An antibody Fv against the toxin RelE

The target is the addiction module toxin RelE from the Patescibacteria group: MNLSYTPQAVKQIQKLPQAEKKKVIRKLELLVTDPKVGKPLKGELEGLYSLRAWPYRIIYKIKSSTIIIYSVAHRQSAYRK

The starting Fv, with its heavy and light chains each numbered sequentially, is: VH: QVQLQESGPGLVKPSETLSLTCTVSGFSVSSYSLHWVRQAPGKGLEWLGVINPSGSTNYNTPFTSRLTISVDTSKNQFSLKLSSVTAADTAVYYCARTGGIVIAHWGQGTLVTVSS VL: EIVLTQSPDFQSVTPKEKVTITCRASQSVIFALHWYQQKPDQSPKLLIKHAWDPMSGIPSRFSGSGSGTDFTLTINSLEAEDAATYYCQQNLAYPYTFGQGTKLEIK

The predicted pose of the binder on its target:
């Protein structure tokens, strides 16, 4: 599986403290080997998945052989928009 | 044990098609993203393209019209075809596989010379 | 597409000295920047992934740092066996690209 990132996700990850970036990287490596490890989202977010990197959530979509990282945000705001 | 081995002709005439095969062991070609990278003598590394488990491909911009990467799952091989070659295509060609999301396992490389 | 520019192109160094190689990306690659070592007549070897994460078996004298556009590979106490060409590579976006390389020689 390959990874791709939305411009929003790029900006969000860039702003994380180094320790949080490291946690996110490890979760992204997990996604490549097990793309469905995250929780499938429902309702308005149907088709997306959420993977925990506490206190942040990685919101992503699986499209063909690519995992698209939509956002990486604090759990309280991760599901907006 | 992950292993990759390039094979093919070492000499190709200008205007013909360069054809290489990567034979792999220790993993299935259908389960990983597979890459080709080349290096002209004395020069740097140049990424050529990838084929993904889905069969989708992405090629470096200069090669989009000339490059085909494909997989043969029955032989556990993947291949590169580069059409209309010139002397500028003389290089060592590497096949490679990801470890996680990063290219980590490389073949030994094979020199292909384009000369009449 | 994302251009990676390494500095220096070439460096002659004395054993046990600290060596710093830089890689600058034309746009942010976050942490999708990886370092490879290539000795003469050998295949590239992945040293450090994700800017900072050394591969298993890599000597502790190698370290990586940076994020965004500016990245550094550091060899804290150079050994003779470290004479090689070093490449940075990004996999944030297609096409994947390599830096032009930094050749280290032992003085």
């Amino acid at each position: 599986m390959n990874l791709s990132y939305t411009p929003q996700a790029v900006k969000q990850i860039q702003k994380l403290p180094q320790a949080e970036k490291k946690k996110v990287i490890r979760k992204l490596e997990l996604l490549v080997t097990d793309p469905k490890v995250g929780k499938p989202l429902k309702g308005e977010l149907e088709g997306l998945y959420s993977l925990r990197a506490w206190p942040y959530r990685i919101i992503y979509k699986i499209k063909s052989s690519t995992i698209i990282i939509y956002s990486v945000a604090h759990r309280q705001s991760a599901y907006r928009k | 044990q992950v292993q990759l081995q390039e094979s093919g002709p070492g000499l190709v005439k200008p205007s013909e098609t360069l054809s290489l095969t990567c034979t792999v062991s220790g993993f299935s070609v259908s389960s990983y993203s597979l890459h080709w990278v080349r290096q002209a003598p004395g020069k740097g590394l140049e990424w050529l393209g990838v084929i993904n488990p889905s069969g989708s491909t992405n090629y470096n911009t200069p090669f989009t019209s000339r490059l085909t990467i494909s997989v043969d799952t029955s032989k556990n091989q993947f291949s590169l075809k580069l059409s209309s070659v010139t002397a500028a295509d003389t290089a060592v060609y590497y096949c490679a596989r990801t470890g996680g999301i990063v290219i980590a396992h490389w073949g030994q490389g094979t020199l292909v010379t384009v000369s009449s | 597409e994302i251009v990676l520019t390494q500095s220096p192109d070439f460096q002659s160094v004395t054993p046990k000295e600290k060596v710093t190689i830089t890689c600058r990306a034309s746009q942010s690659v976050i942490f999708a920047l990886h370092w490879y070592q290539q000795k003469p007549d050998q295949s590239p070897k992945l040293l450090i992934k994700h800017a900072w994460d050394p591969m298993s078996g890599i000597p502790s004298r190698f370290s990586g740092s940076g994020s965004g556009t500016d990245f550094t590979l550091t060899i804290n106490s150079l050994e003779a066996e470290d004479a090689a060409t070093y490449y940075c590579q990004q996999n944030l976006a297609y096409p994947y690209t390599f830096g032009q390389g930094t050749k280290l020689e032992i003085k």

All structures and outcomes here are computed predictions, and none has been checked by experiment.

The first trial is heavy S56E, in CDR-H2: a probable improvement in predicted binding. The serine hydrogen-bonds to target Ser65, whereas the longer, negatively charged glutamate only grazes target Ser64 and Thr66. These contacts do not explain the gain. The edit enters the working design, on which the next trial builds.

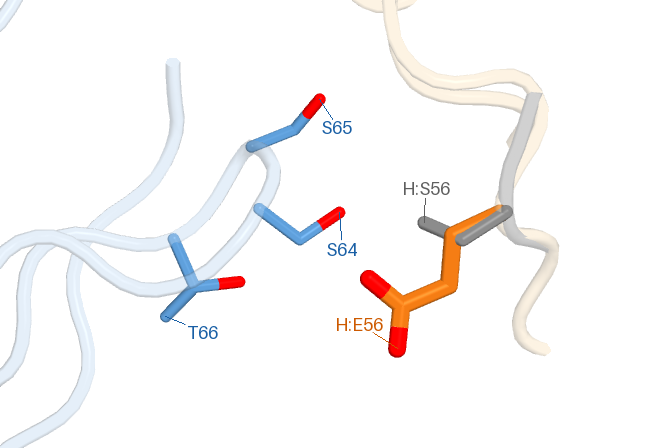
Heavy S56E beside target Ser64, Ser65 and Thr66, with the old side chain in gray, the new one in orange and the target's residues in blue. Only one of the repeated predictions is pictured each time, with dashes for its possible hydrogen bonds; the text goes by what most predictions agree on, which may be fewer bonds.

Calculations indicate that light W52Q, in CDR-L2, strongly disfavors complex formation. The tryptophan lies against target Lys22 and Ile25, both in a helix, and with glutamine the binder cannot be placed reliably. A broad indole probably covers the nonpolar parts of these side chains in a way that a small polar amide cannot. The tryptophan stays.

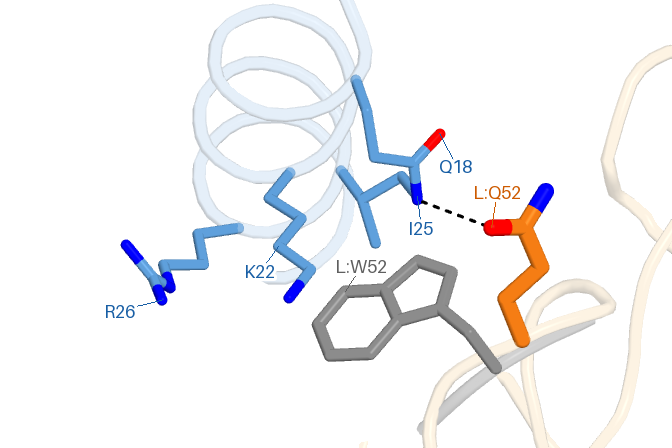
Light W52Q with target Gln18, Lys22, Ile25 and Arg26.

Carrying heavy N52Y in CDR-H2, the binder is expected to attach more firmly. The asparagine's hydrogen bond to target Asn2 gives way to a ring resting on target Asn2 and Ser65. Target Asn2 also gains packing from light Tyr94 and a hydrogen bond from light Tyr96. The wider contact appears to outweigh the lost bond, and the edit is kept.

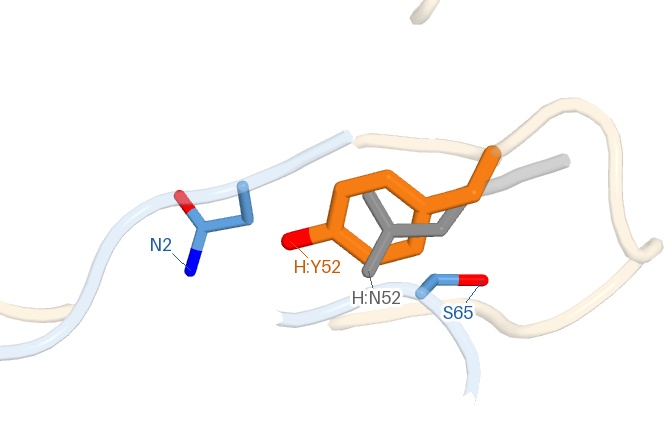
Heavy N52Y with target Asn2 and Ser65.

The light Y94L edit, in CDR-L3, boosts predicted affinity. The tyrosine both hydrogen-bonds to target Asn2 and packs against it, while leucine hardly reaches it. Elsewhere, target Glu29 gains a hydrogen bond from the backbone of heavy Ile101 and loses its salt bridge to light Lys49. Since the local contact shrinks, the benefit may come from a resettling of the interface. Leucine joins the working design.

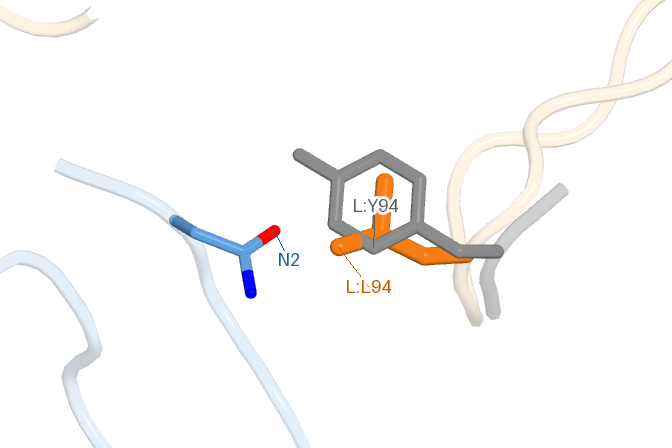
Light Y94L with target Asn2.

Light I30T, in CDR-L1, is a probable impairment, and a large one in the prediction. The isoleucine sits on Val10 and Ile13 in a helical part of the target, and the threonine variant yields no dependable model of the complex. Threonine keeps the branched shape but is shorter and bears a hydroxyl, which likely suits this hydrophobic patch poorly. The edit is dropped.

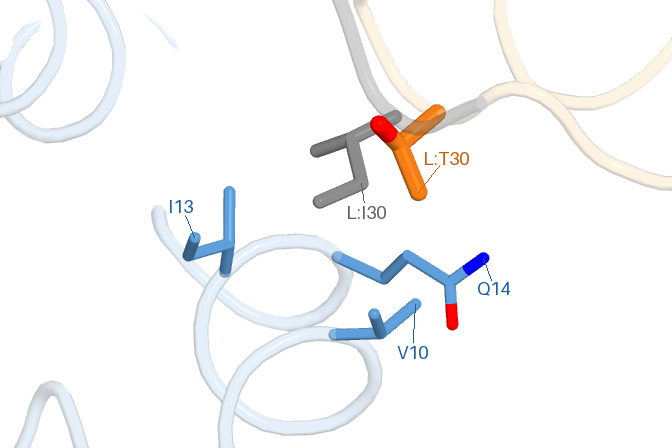
Light I30T with target Val10, Ile13 and Gln14.

By calculation, light F31Y, at the next position in CDR-L1, greatly disfavors the complex. Phenylalanine nestles among target Ile13, Ile25 and Leu28, whereas tyrosine meets target Lys21 and Ile25. Light Lys49 regains its salt bridge to target Glu29, but heavy Ile101 loses its hydrogen bond and packing there. The added hydroxyl is presumably costly to bury among aliphatic side chains and displaces the ring. Phenylalanine remains.

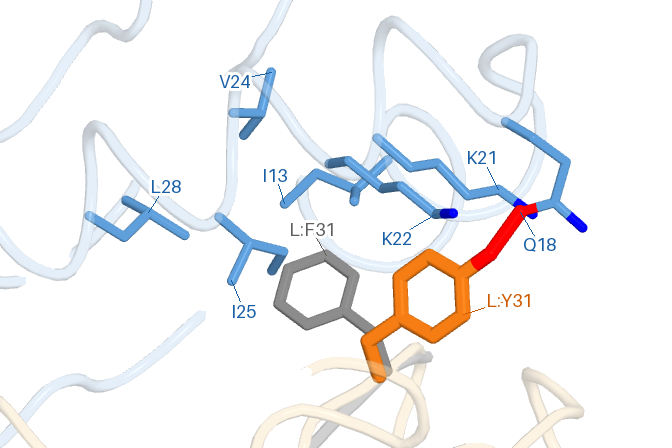
Light F31Y among target residues including Ile13, Lys21, Ile25 and Leu28.

With heavy Y52I, the binder is predicted to hold the target far less firmly. In the working design, this CDR-H2 tyrosine spans target Met1, Asn2 and Ser65, and isoleucine reaches only the last of these. Hydrogen bonds from light Tyr96 to target Asn2 and from light Ser67 to target Lys21 also disappear. As tyrosine outdoes both asparagine and isoleucine, its reach and flat face seem to matter more than hydrophobicity alone, and it is retained.

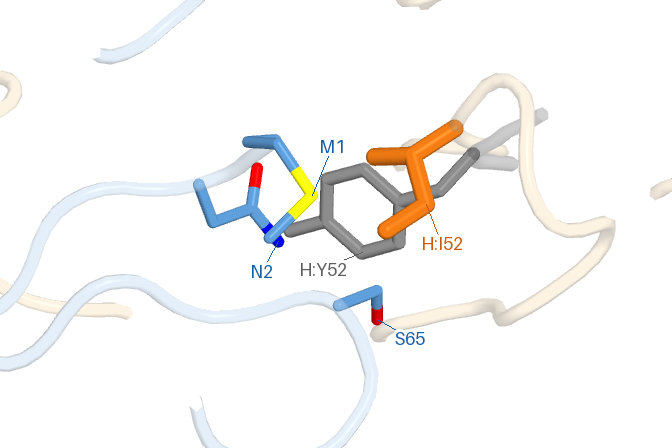
Heavy Y52I with target Met1, Asn2 and Ser65.

The light K49N edit, in the framework, compromises modelled affinity. The lysine at this stage only brushes target Glu29, and asparagine makes no lasting contact with the target, although light Phe31 picks up target Lys21. A positive charge near the glutamate may help even without a steady salt bridge. The working design keeps its lysine.

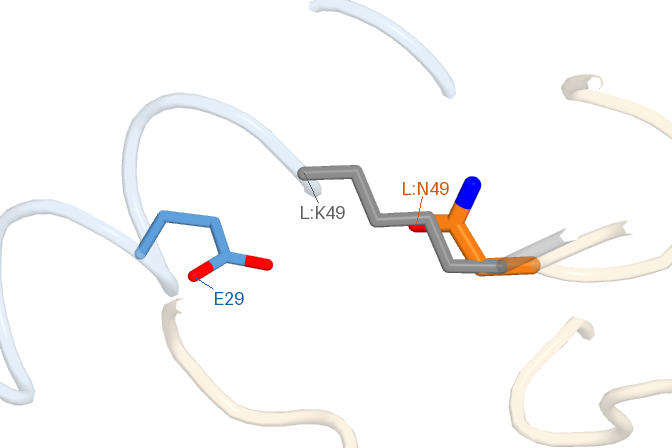
Light K49N with target Glu29.

Light L92F, in CDR-L3, is a probable wash for predicted binding. Leucine leans on target Tyr5, and phenylalanine extends that contact to target Val10, while light Ile30 adds packing against target Tyr5 and Gln14. However, light Ser67 loses its hydrogen bonds to target Gln14 and Lys21. The gains and losses plausibly cancel, and leucine stays.

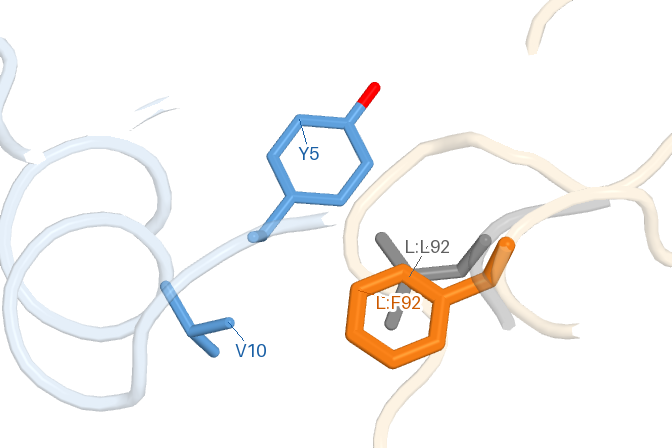
Light L92F with target Tyr5 and Val10.

The calculations indicate that light I30K heavily disfavors association. Where isoleucine rests on target Val10 and Ile13, lysine leaves the complex without a credible arrangement. It would bring a charge onto a nonpolar surface, and together with the threonine result this suggests that the CDR-L1 position needs a hydrophobic side chain. Isoleucine is kept.

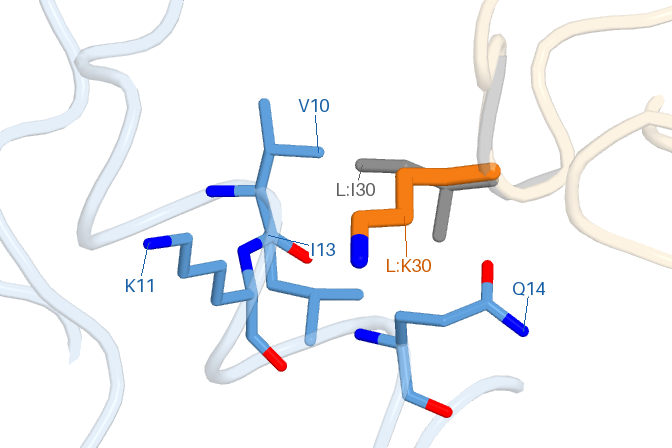
Light I30K, laid onto the earlier design's pose, with target Val10, Lys11, Ile13 and Gln14.

Carrying light S28Y in CDR-L1, the binder is expected to attach about as firmly as before. The serine hydrogen-bonds to target Gln14, while tyrosine merely skims target Val10 and Gln14. Either the bond contributes little or the glancing ring contact makes up for it. The edit is not carried forward.

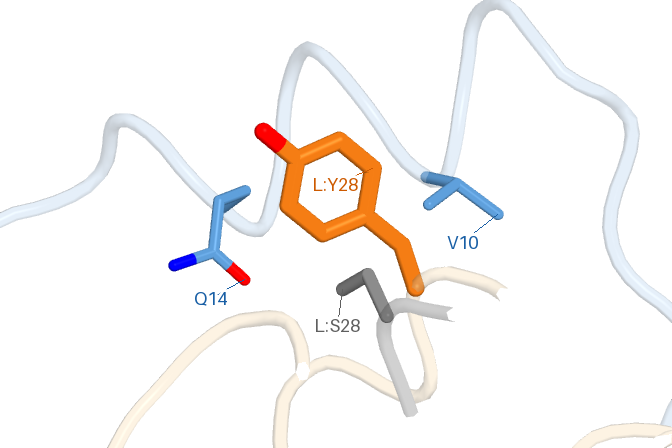
Light S28Y with target Val10 and Gln14.

The heavy S33N edit, in CDR-H1, raises computed affinity. Serine scarcely meets target Met1, but asparagine forms a hydrogen bond to its backbone, and light Phe31 gains contact with target Lys21. The longer amide side chain probably spans a gap that the hydroxyl cannot. Asparagine becomes part of the working design.

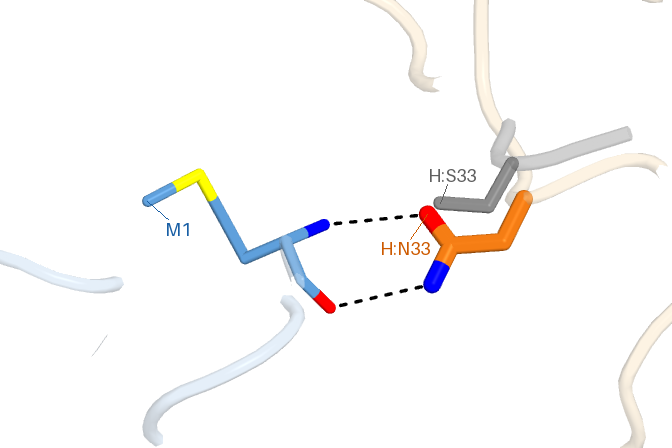
Heavy S33N with target Met1.

Heavy G99S, in CDR-H3, is predicted to be a wash. Neither glycine nor serine keeps up any contact with the target. The loop apparently has room for a small side chain but gains nothing from it, so glycine remains.

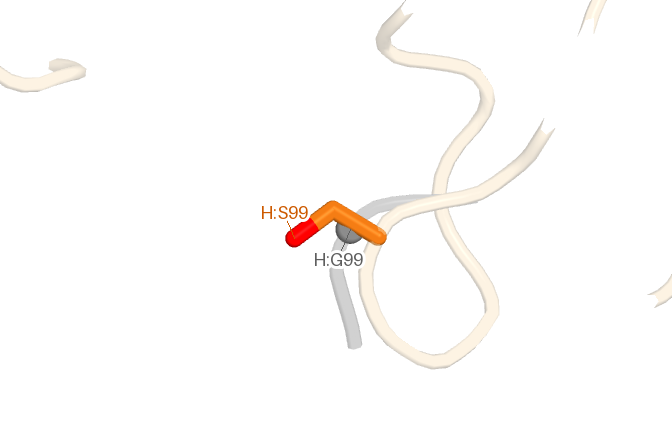
Heavy G99S, with no target residue close enough to be drawn.

In the calculations, heavy E56R sharply disfavors complex formation. By now this CDR-H2 glutamate hydrogen-bonds to Ser64 and Ser65 in a target loop, including the backbone of Ser65, and also packs against that residue. Arginine lies along both serines without those bonds. Light Phe31 also loses target Leu28, and light Trp52 loses target Gln18. A carboxylate accepts hydrogen bonds while arginine's guanidinium donates them, so the loop likely calls for an acceptor. Glutamate stays.

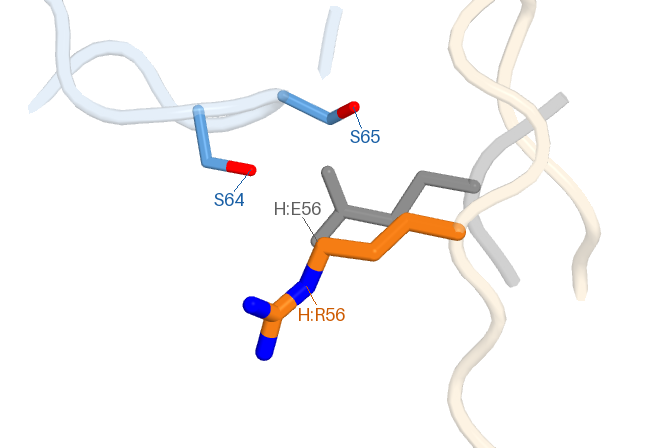
Heavy E56R with target Ser64 and Ser65.

With light A51V in CDR-L2, the binder is predicted to grip more firmly. Neither residue has a stable contact with the target, but nearby CDR-L1 gains some: light Ile30 now meets target Tyr5 and Gln14, and light Phe31 meets target Val24. The bulkier valine may act indirectly, supporting that loop against the target. The edit is adopted.

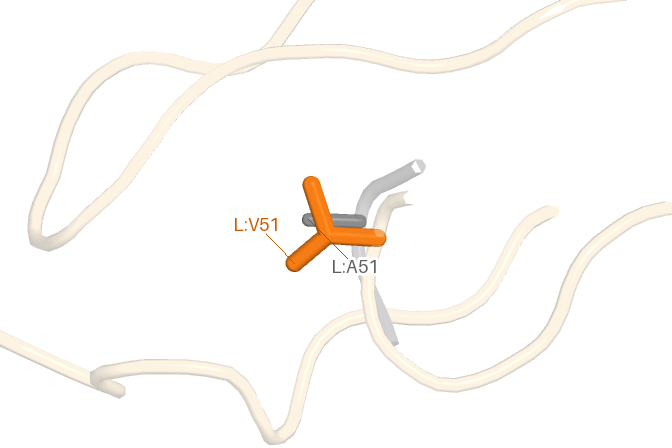
Light A51V, with no target residue near enough to be drawn.

The heavy E56H edit lowers predicted affinity. Histidine preserves the packing against target Ser65 but none of the glutamate's hydrogen bonds to target Ser64 and Ser65, and light Ile30 loses touch with target Tyr5. An imidazole can accept a hydrogen bond, but it probably cannot engage several donors at once as a carboxylate does. The working design keeps glutamate in CDR-H2.

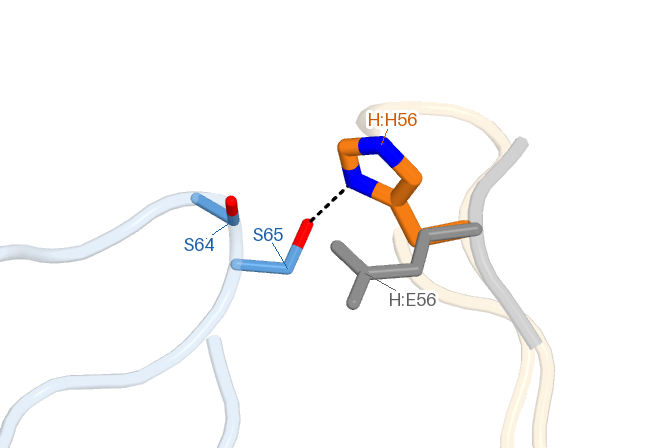
Heavy E56H with target Ser64 and Ser65.

The best design of the series carries heavy S33N, N52Y and S56E with light A51V and Y94L. It is predicted to bind far better than the starting Fv, and its interface is modelled with confidence.

Its sequence is: VH: QVQLQESGPGLVKPSETLSLTCTVSGFSVSSYNLHWVRQAPGKGLEWLGVIYPSGETNYNTPFTSRLTISVDTSKNQFSLKLSSVTAADTAVYYCARTGGIVIAHWGQGTLVTVSS VL: EIVLTQSPDFQSVTPKEKVTITCRASQSVIFALHWYQQKPDQSPKLLIKHVWDPMSGIPSRFSGSGSGTDFTLTINSLEAEDAATYYCQQNLALPYTFGQGTKLEIK

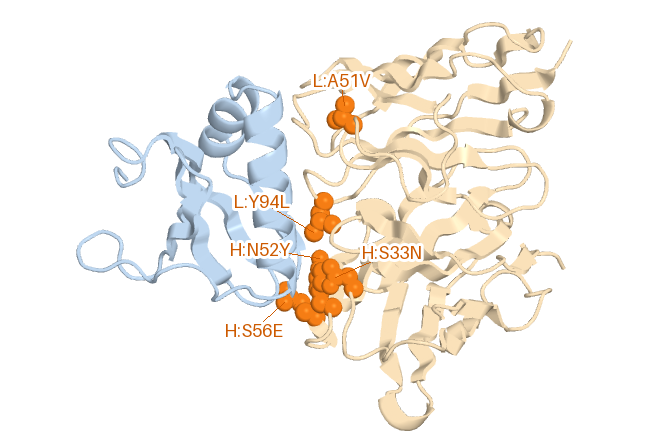
The whole final complex, with the target in pale blue, the binder in pale orange and the side chains that differ from the start as orange spheres.

On the helical surface of RelE, the predictions favor nonpolar and aromatic side chains from the light chain. Light Ile30 covers target Tyr5, Val10, Ile13 and Gln14, light Phe31 lies among target Ile13, Lys21, Val24, Ile25 and Leu28, and light Trp52 rests on target Gln18, Lys21 and Lys22. Light Val51 seems to help from behind the contact surface. Target Glu29 is best served by a positive partner, light Lys49, while heavy Ile101, which no trial varies, packs against it and against target Leu3 and Val32.

At the target's N terminus and serine loop, the predictions favor an aromatic ring accompanied by hydrogen-bonding groups of sufficient reach. Heavy Tyr52 spans target Met1, Asn2 and Ser65, heavy Asn33 bonds to the backbone of target Met1, and heavy Glu56 offers its carboxylate to target Ser64 and Ser65. Near target Asn2, leucine is preferred to tyrosine at light position 94.

The predictions argue against polar or charged replacements at light positions 30, 31 and 52, even a single added hydroxyl. They also argue against giving up the ring at heavy position 52, the carboxylate at heavy position 56 or the lysine at light position 49. The larger side chains tried at light positions 28 and 92 and heavy position 99 are tolerated but bring no predicted gain.